# Tuning a minibinder against an antibiotic biosynthesis monooxygenase

The surface this binder covered had a helical side and an adjoining strand, with a proline-rich loop between them. It belongs to an antibiotic biosynthesis monooxygenase from a Hydrogenedentes bacterium, and the binder was a 63-residue helical miniprotein.

Target sequence: MISVIAKIPLQEGKADEFTEAFKEVAKGVATEEGNFLYSLNFSKKEPDLAVIMERYQDKEALGVHSESDHYKAFGPRIKDLVAGPPEVVIMKEIIVA

Starting binder: MTEEEVQEFFRRFLDKLDNDEFWDEYNDDADFAAEFRFMWQMGIPSEEEVKRFRRLYREFVNQ

Predicted structure:
Amino acid sequence: MISVIAKIPLQEGKADEFTEAFKEVAKGVATEEGNFLYSLNFSKKEPDLAVIMERYQDKEALGVHSESDHYKAFGPRIKDLVAGPPEVVIMKEIIVA
Amino acid sequence: MTEEEVQEFFRRFLDKLDNDEFWDEYNDDADFAAEFRFMWQMGIPSEEEVKRFRRLYREFVNQ
């Protein structure tokens, strides 16, 4: 399986607006048979850094996500909320408990 | 540059993920493929990021 971490720096005070946009894309992601995790996370130390944690069955499932209408709609929805470029890491899951 | 080209670039990167040698040789260019796809949808890639994408895309097309 494949894990993805996306770190998205937000403009100060934009976390609630980002969360509303995330709720909409997450509804679409819930229809993806090959997605097994799509969560939005913030830490207390970095309240303006949105962290999305994702899990996919395989590369085909990640491709389906990347081509989906709901994912394509997400970018424009958040463009005025971000403070800089996202950091994305794609990882092979070695051990899952 | 078109959305189809950006998606094709990311798809070619994904095609390599089933190869254990790819995972052993994983590098910043692989992370960039995912990051650029997202930046493109937000309309925020810098001139330098666009240049990097065009270089990498030509390399994939020539393989």

All structures and binding effects here were computed rather than measured, so they may be mistaken.

At the start, the binder's first helix lay against target K59, L62, G63, S66 and E67. Its second helix ran along the target's E87–K92 strand and reached target P85, P86 and Y71–I78. Every swap below was made in the binder, on the incumbent, meaning the best design up to that step.

## Step 1: Q7E + N27Q + Q41L

Binder Q7 only grazed target S66, E67 and K72, N27 had no lasting contact, and Q41 rested on target Y71 and K72. The predicted effect on the target: probable improvement, making this the new incumbent.

E7 formed a salt bridge with target K72, though it also sat near the like-charged target E67. Q27 hydrogen-bonded to the target's I90 backbone, as did the unchanged binder D31. L41 kept the same partners with a greasier side chain. Any of the three swaps could have helped.

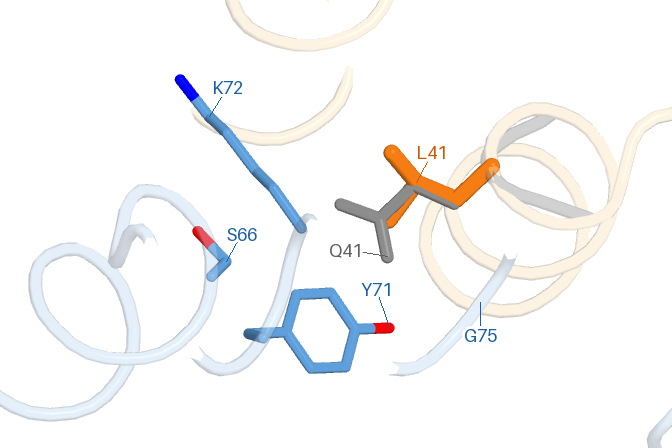
Q41L beside target S66, Y71, K72 and G75, with the old side chain gray, the new one orange and target residues blue. These views use one predicted model apiece and draw its polar contacts as dashes; the text counts only contacts that most of the models share.

## Step 2: L14M + E35D + L41F

Binder L14 touched target L62, and L41 lay on target Y71 and K72. E35 sat against target E87 and V88, hydrogen-bonding to the V88 backbone. The binder with these swaps was predicted to be a far weaker hit than the incumbent.

The model could not place it reliably. The shorter aspartate may have fallen short of the strand, but the other swaps were suspects too.

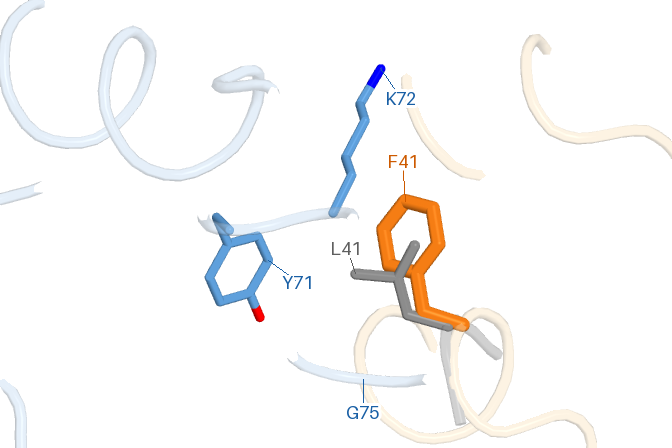
L41F with target Y71, K72 and G75.

## Step 3: E35L + L41I + M42R

Binder E35 bonded to the target strand, L41 covered target Y71 and K72, and M42 nestled among target G75, I78, K79, V82 and P86. According to the structural model, this set sharply decreased binding.

No dependable pose emerged. Leucine cannot make a side-chain hydrogen bond, and arginine brings charge to a mostly nonpolar patch, so either might have contributed.

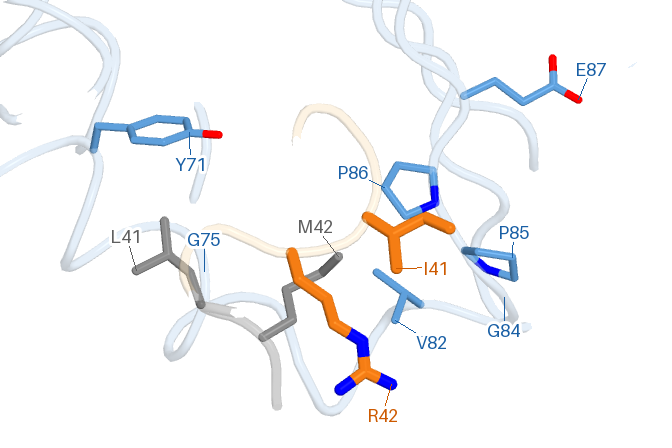
L41I + M42R, laid onto the earlier design's pose, with target Y71, G75, V82 and G84–E87.

## Step 4: D31P + L41M

Binder D31 touched target V88 and bonded to the target's I90 backbone, while L41 met target Y71 and K72. The model said the pair weakened the interface.

The binding pose was again uncertain. Proline would remove that hydrogen bond and could distort the second helix, although L41M was not tested separately.

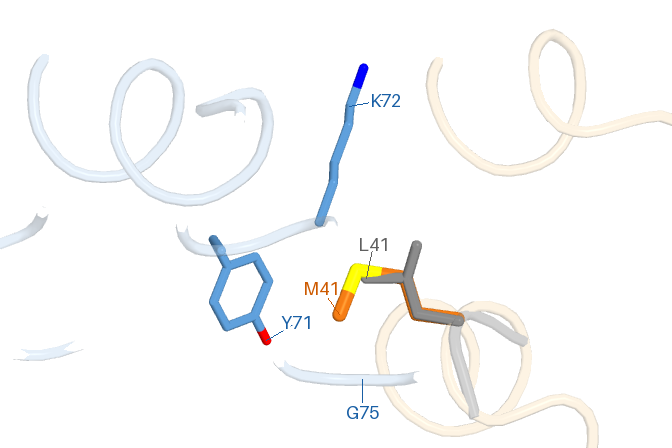
L41M near target Y71, K72 and G75.

## Step 5: E49S

Binder E49, in the third helix, just brushed target P85. The prediction for E49S on the target: probable wash, so the incumbent stayed.

S49 made no persistent contact, suggesting a peripheral position. Elsewhere, the salt bridge from binder E7 to target K72 disappeared without an evident penalty.

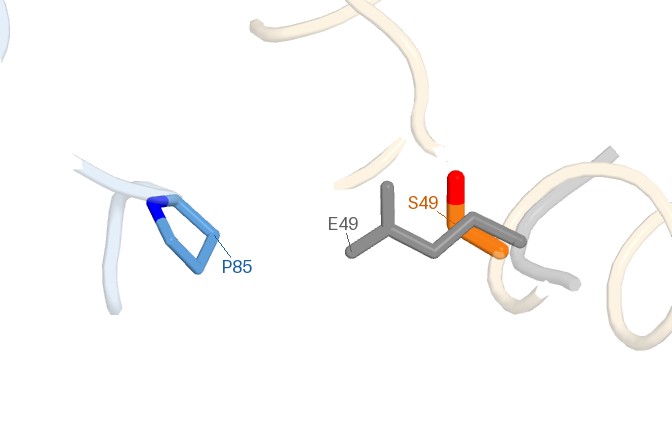
E49S and target P85.

## Step 6: D18N + D31S + M39Y

Binder D18 formed a salt bridge with target K59, D31 met target V88 and the I90 backbone, and M39 lay on target P85 and P86. This binder was modelled as a weaker hit than the incumbent.

Neutral N18 lost the salt bridge. S31 kept the backbone bond but left target V88, and Y39 stayed on the prolines. Binder F10 also slipped off target L62 and I90, so the cost may have had several sources.

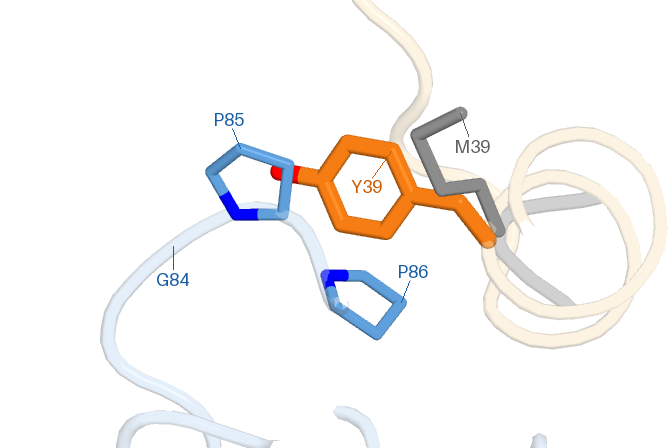
M39Y against target G84, P85 and P86.

## Step 7: F38L

Binder F38 reached into a hydrophobic cluster of target I8, Y71, F74, I78 and P86. According to the structural model, F38L increased binding, and it was carried forward.

L38 retained only target P86, while binder L17 picked up target K92. The contacts do not readily explain the gain. Perhaps the ring had been crowded and leucine let the helix settle more comfortably.

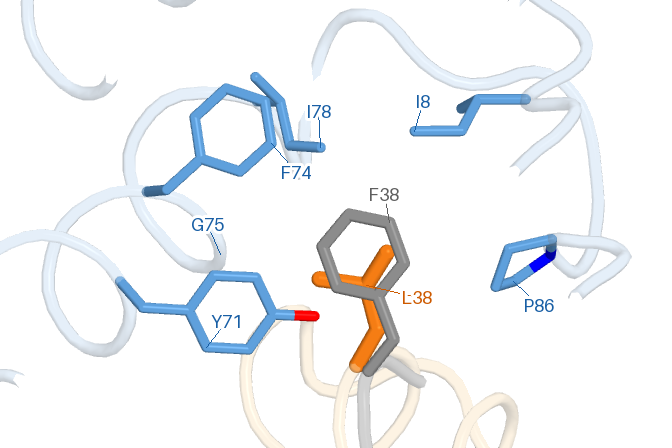
F38L among target I8, Y71, F74, G75, I78 and P86.

## Step 8: E3M + E35D + I44V

Binder E3 leaned on target K72, E35 touched target E87 and bonded to the V88 backbone, and I44 skimmed target V82, G84 and P85. The model said these swaps greatly weakened the interface.

It found no convincing pose. As in steps 2 and 3, replacing E35 coincided with a large loss. That hinted at a need for glutamate's reach and hydrogen bonding, though the position was never changed alone.

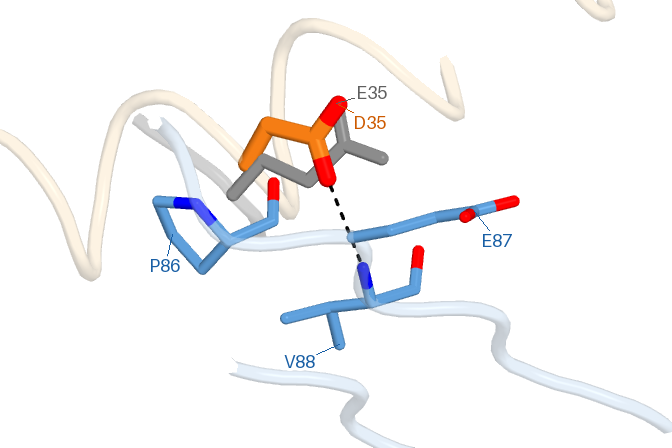
E35D alongside target P86, E87 and V88.

## Step 9: W23F

Binder W23 rested on target I90. The computed effect of W23F on the target: probable impairment.

F23 scarcely reached that isoleucine, and binder L17 lost target I2 and K92. The larger indole ring probably spanned a gap that phenylalanine could not.

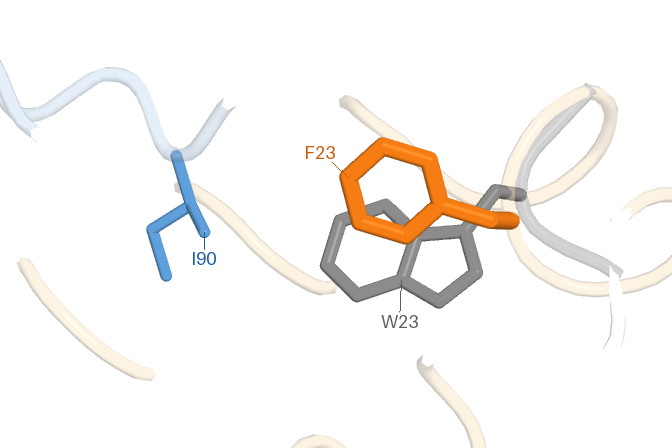
W23F next to target I90.

## Step 10: L38F + L41I + E49N

Binder L38 touched target P86, L41 lay on target Y71 and K72, and E49 grazed target P85. The variant was predicted to be a weaker hit than the incumbent.

F38 regained its hydrophobic cluster, I41 traded target K72 for G75, and N49 had no regular partner. The result agreed with step 7's preference for leucine at 38, though the other swaps may have shared the cost.

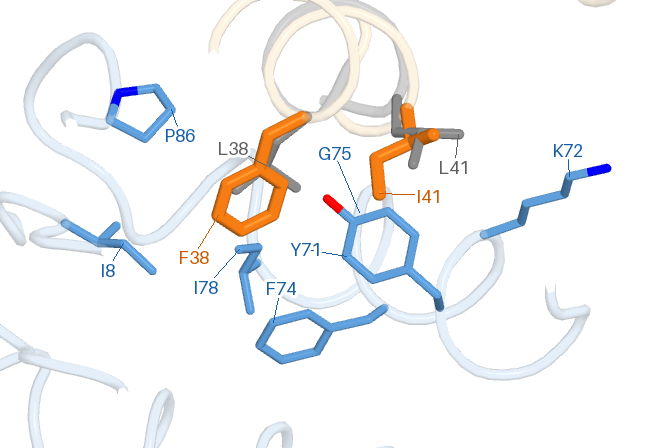
L38F + L41I with target I8, Y71, K72, F74, G75, I78 and P86.

## Step 11: W23F + D31N

Binder W23 covered target I90, while D31 touched target V88 and bonded to the I90 backbone. According to the structural model, the pair decreased binding.

F23 again fell mostly out of reach. N31 preserved the hydrogen bond and added target V89. Since W23F had been unfavorable alone, this said little against asparagine.

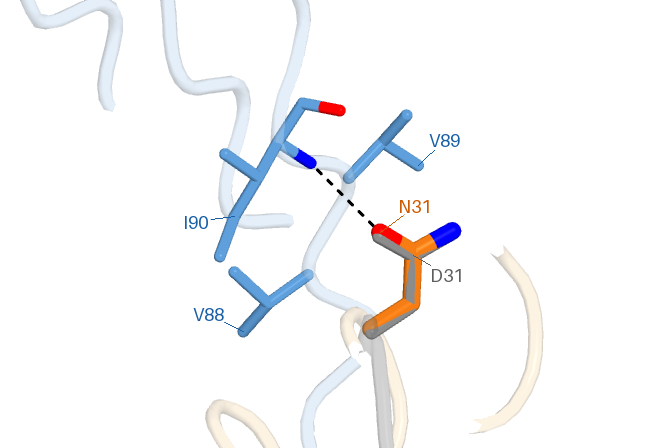
D31N along target V88, V89 and I90.

## Step 12: F9L + R37H

Binder F9 had no consistent target contact. R37 hydrogen-bonded to the target's S66 backbone but put its positive charge near target K72. The model said the swaps strengthened the interface, and both entered the incumbent.

H37 settled against target S66 and Y71, and L9 stayed off the target. A mostly neutral histidine plausibly relieved the repulsion, but an indirect effect of F9L could not be excluded.

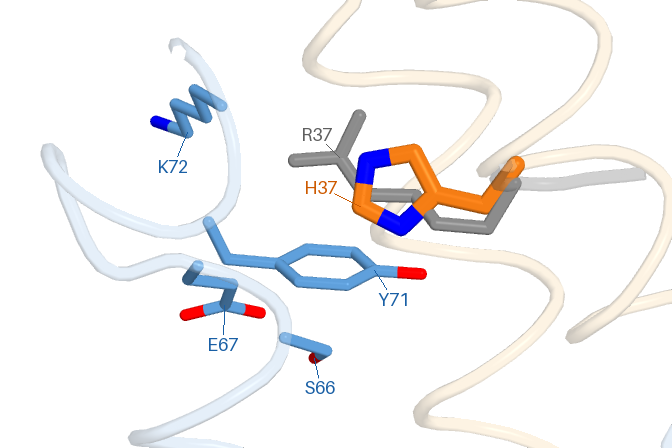
R37H amid target S66, E67, Y71 and K72.

## Step 13: A34I + H37Y

Binder A34 sat on target V88, and H37 on target S66 and Y71. The predicted effect on the target: probable impairment, and a large one.

I34 added target I90, and Y37 added a bond to the target's S66 backbone. However, binder F10 lost target L62 and I90, and binder R11 lost target G63. The extra bulk may have pried the first helix away.

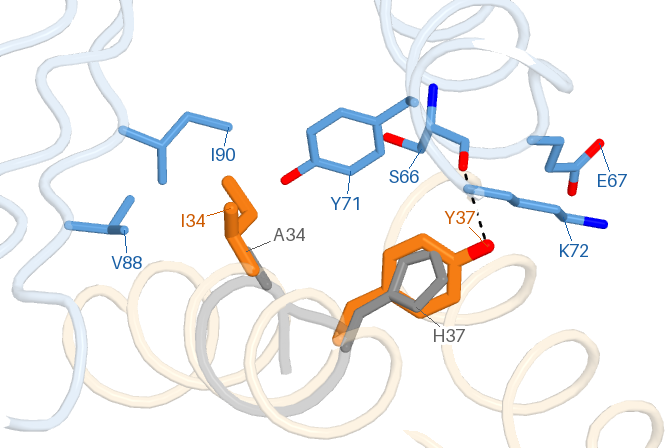
H37Y + A34I with target S66, E67, Y71, K72, V88 and I90.

## Step 14: D18E

Binder D18 was salt-bridged to target K59. The binder with D18E was modelled as a comparable hit to the incumbent, which was retained.

E18 gave up the bridge and only brushed target K92. This exposed charge pair apparently contributed little.

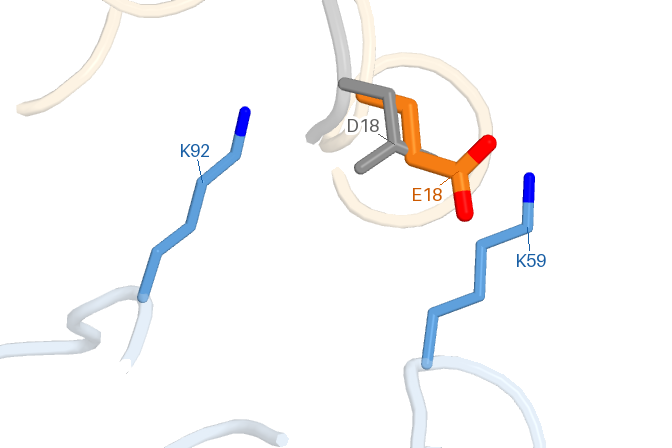
D18E with target K59 and K92.

## Step 15: M39F

Binder M39 lay across target P85 and P86. According to the structural model, M39F decreased binding by a wide margin.

F39 touched the same prolines, so the contacts left the drop unexplained. Flexible methionine may fit there better than a rigid ring, which would also be consistent with M39Y in step 6.

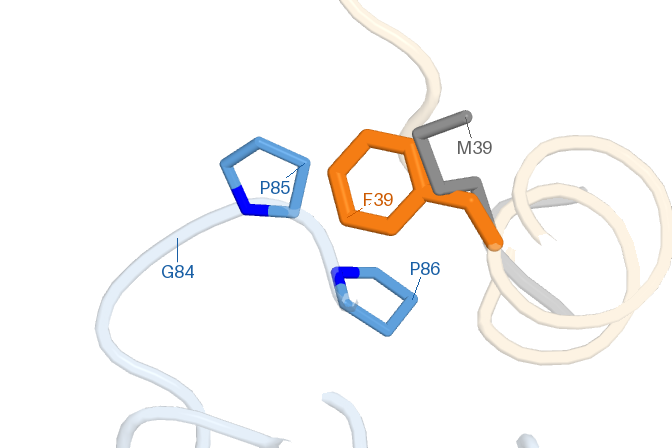
M39F beside target G84, P85 and P86.

## Step 16: L14F + D31A

Binder L14 met target L62. D31 by now touched target V88 and V89 as well as bonding to the I90 backbone. The model said this pair severely weakened the interface.

A31 lost the bond and hardly reached target V88. F14 extended to target I90, while binder F10 and R11 shed the same contacts as in step 13. Crowding and the missing polar anchor could both have mattered.

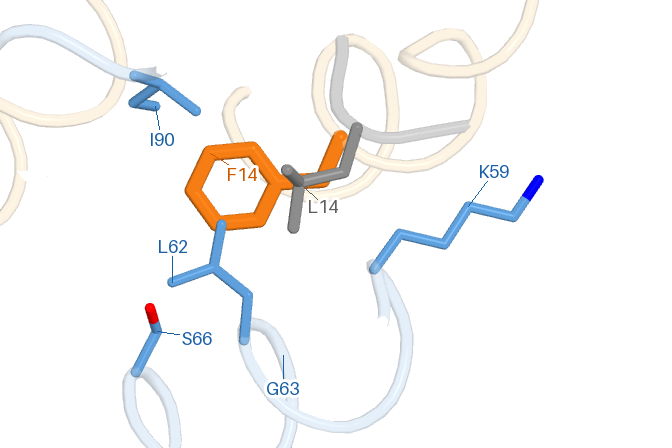
L14F with target K59, L62, G63, S66 and I90.

## Step 17: E3D + L14F

Binder E3 rested on target K72 and formed a salt bridge with it, and L14 touched target L62. The computed effect on the target: probable impairment.

D3 no longer held the lysine, presumably being too short, and F14 touched only target L62. The loss was milder than in step 16, but neither step isolated L14F.

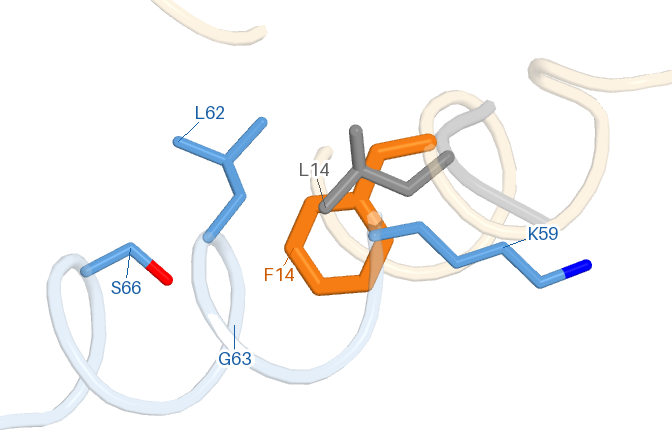
L14F near target K59, L62, G63 and S66.

## Step 18: L17M + D31N

Binder L17, in a loop, touched target I2, K59 and K92. D31 lay on target V88 and V89, bonded to the I90 backbone. This binder was predicted to be a stronger hit than the incumbent and replaced it.

M17 left target K59, kept I2 and K92, and gained a backbone hydrogen bond with K92. N31 preserved the aspartate's contacts without its charge. Either change might have seated the binder better along the strand.

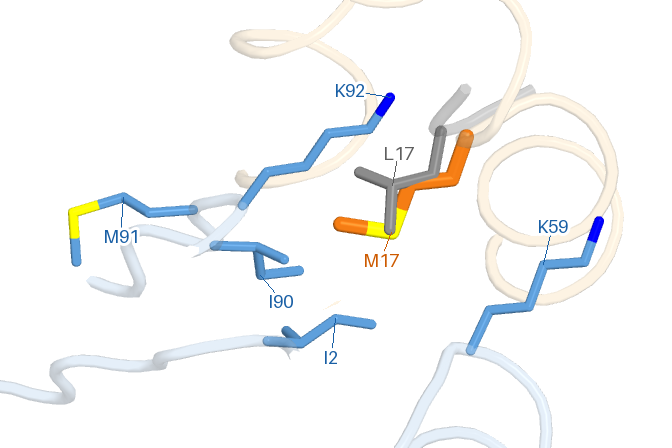
L17M with target I2, K59, I90, M91 and K92.

## What this target wants from a binder

Step 18 gave the best design overall, carrying Q7E + F9L + L17M + N27Q + D31N + R37H + F38L + Q41L. It had a confidently modelled interface and was predicted to bind far better than the start.

Final binder: MTEEEVEELFRRFLDKMDNDEFWDEYQDDANFAAEFHLMWLMGIPSEEEVKRFRRLYREFVNQ

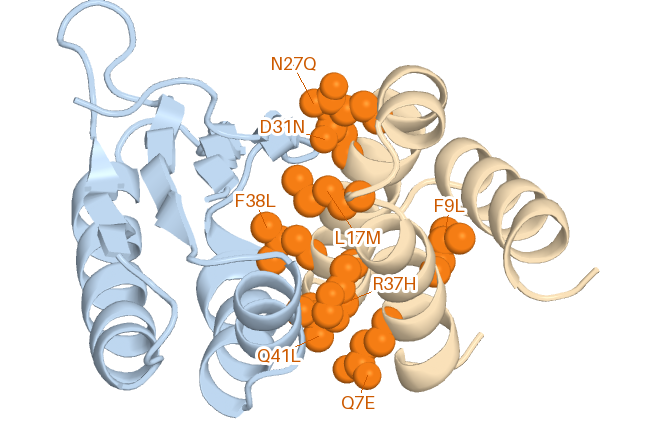
The final complex, with the target pale blue, the binder pale orange and side chains that differ from the start as orange spheres.

Along the target strand, the predictions favored polar side chains able to reach its backbone: binder Q27 and N31 at target I90, and E35 at target V88. They also favored a large W23 over target I90, and the best design placed M17 against target I2 and K92.

Elsewhere, they favored moderately sized, nonpolar side chains: binder L38, M39 and M42 around target P85 and P86, L41 on target Y71, and L14 on target L62 beside F10. Near target K72, the preferred designs paired glutamates at binder 3 and 7 with histidine at 37. Binder 18 and 49 each tolerated a swap.

The clearest things to avoid, from single swaps, were phenylalanine at binder 23, 38 or 39. Combined swaps also cautioned against replacing E35, losing the hydrogen bond at 31, putting arginine at 42, or adding bulk at 14, 34 and 37. Extra contacts often accompanied worse predictions, so fit appeared to matter more than coverage.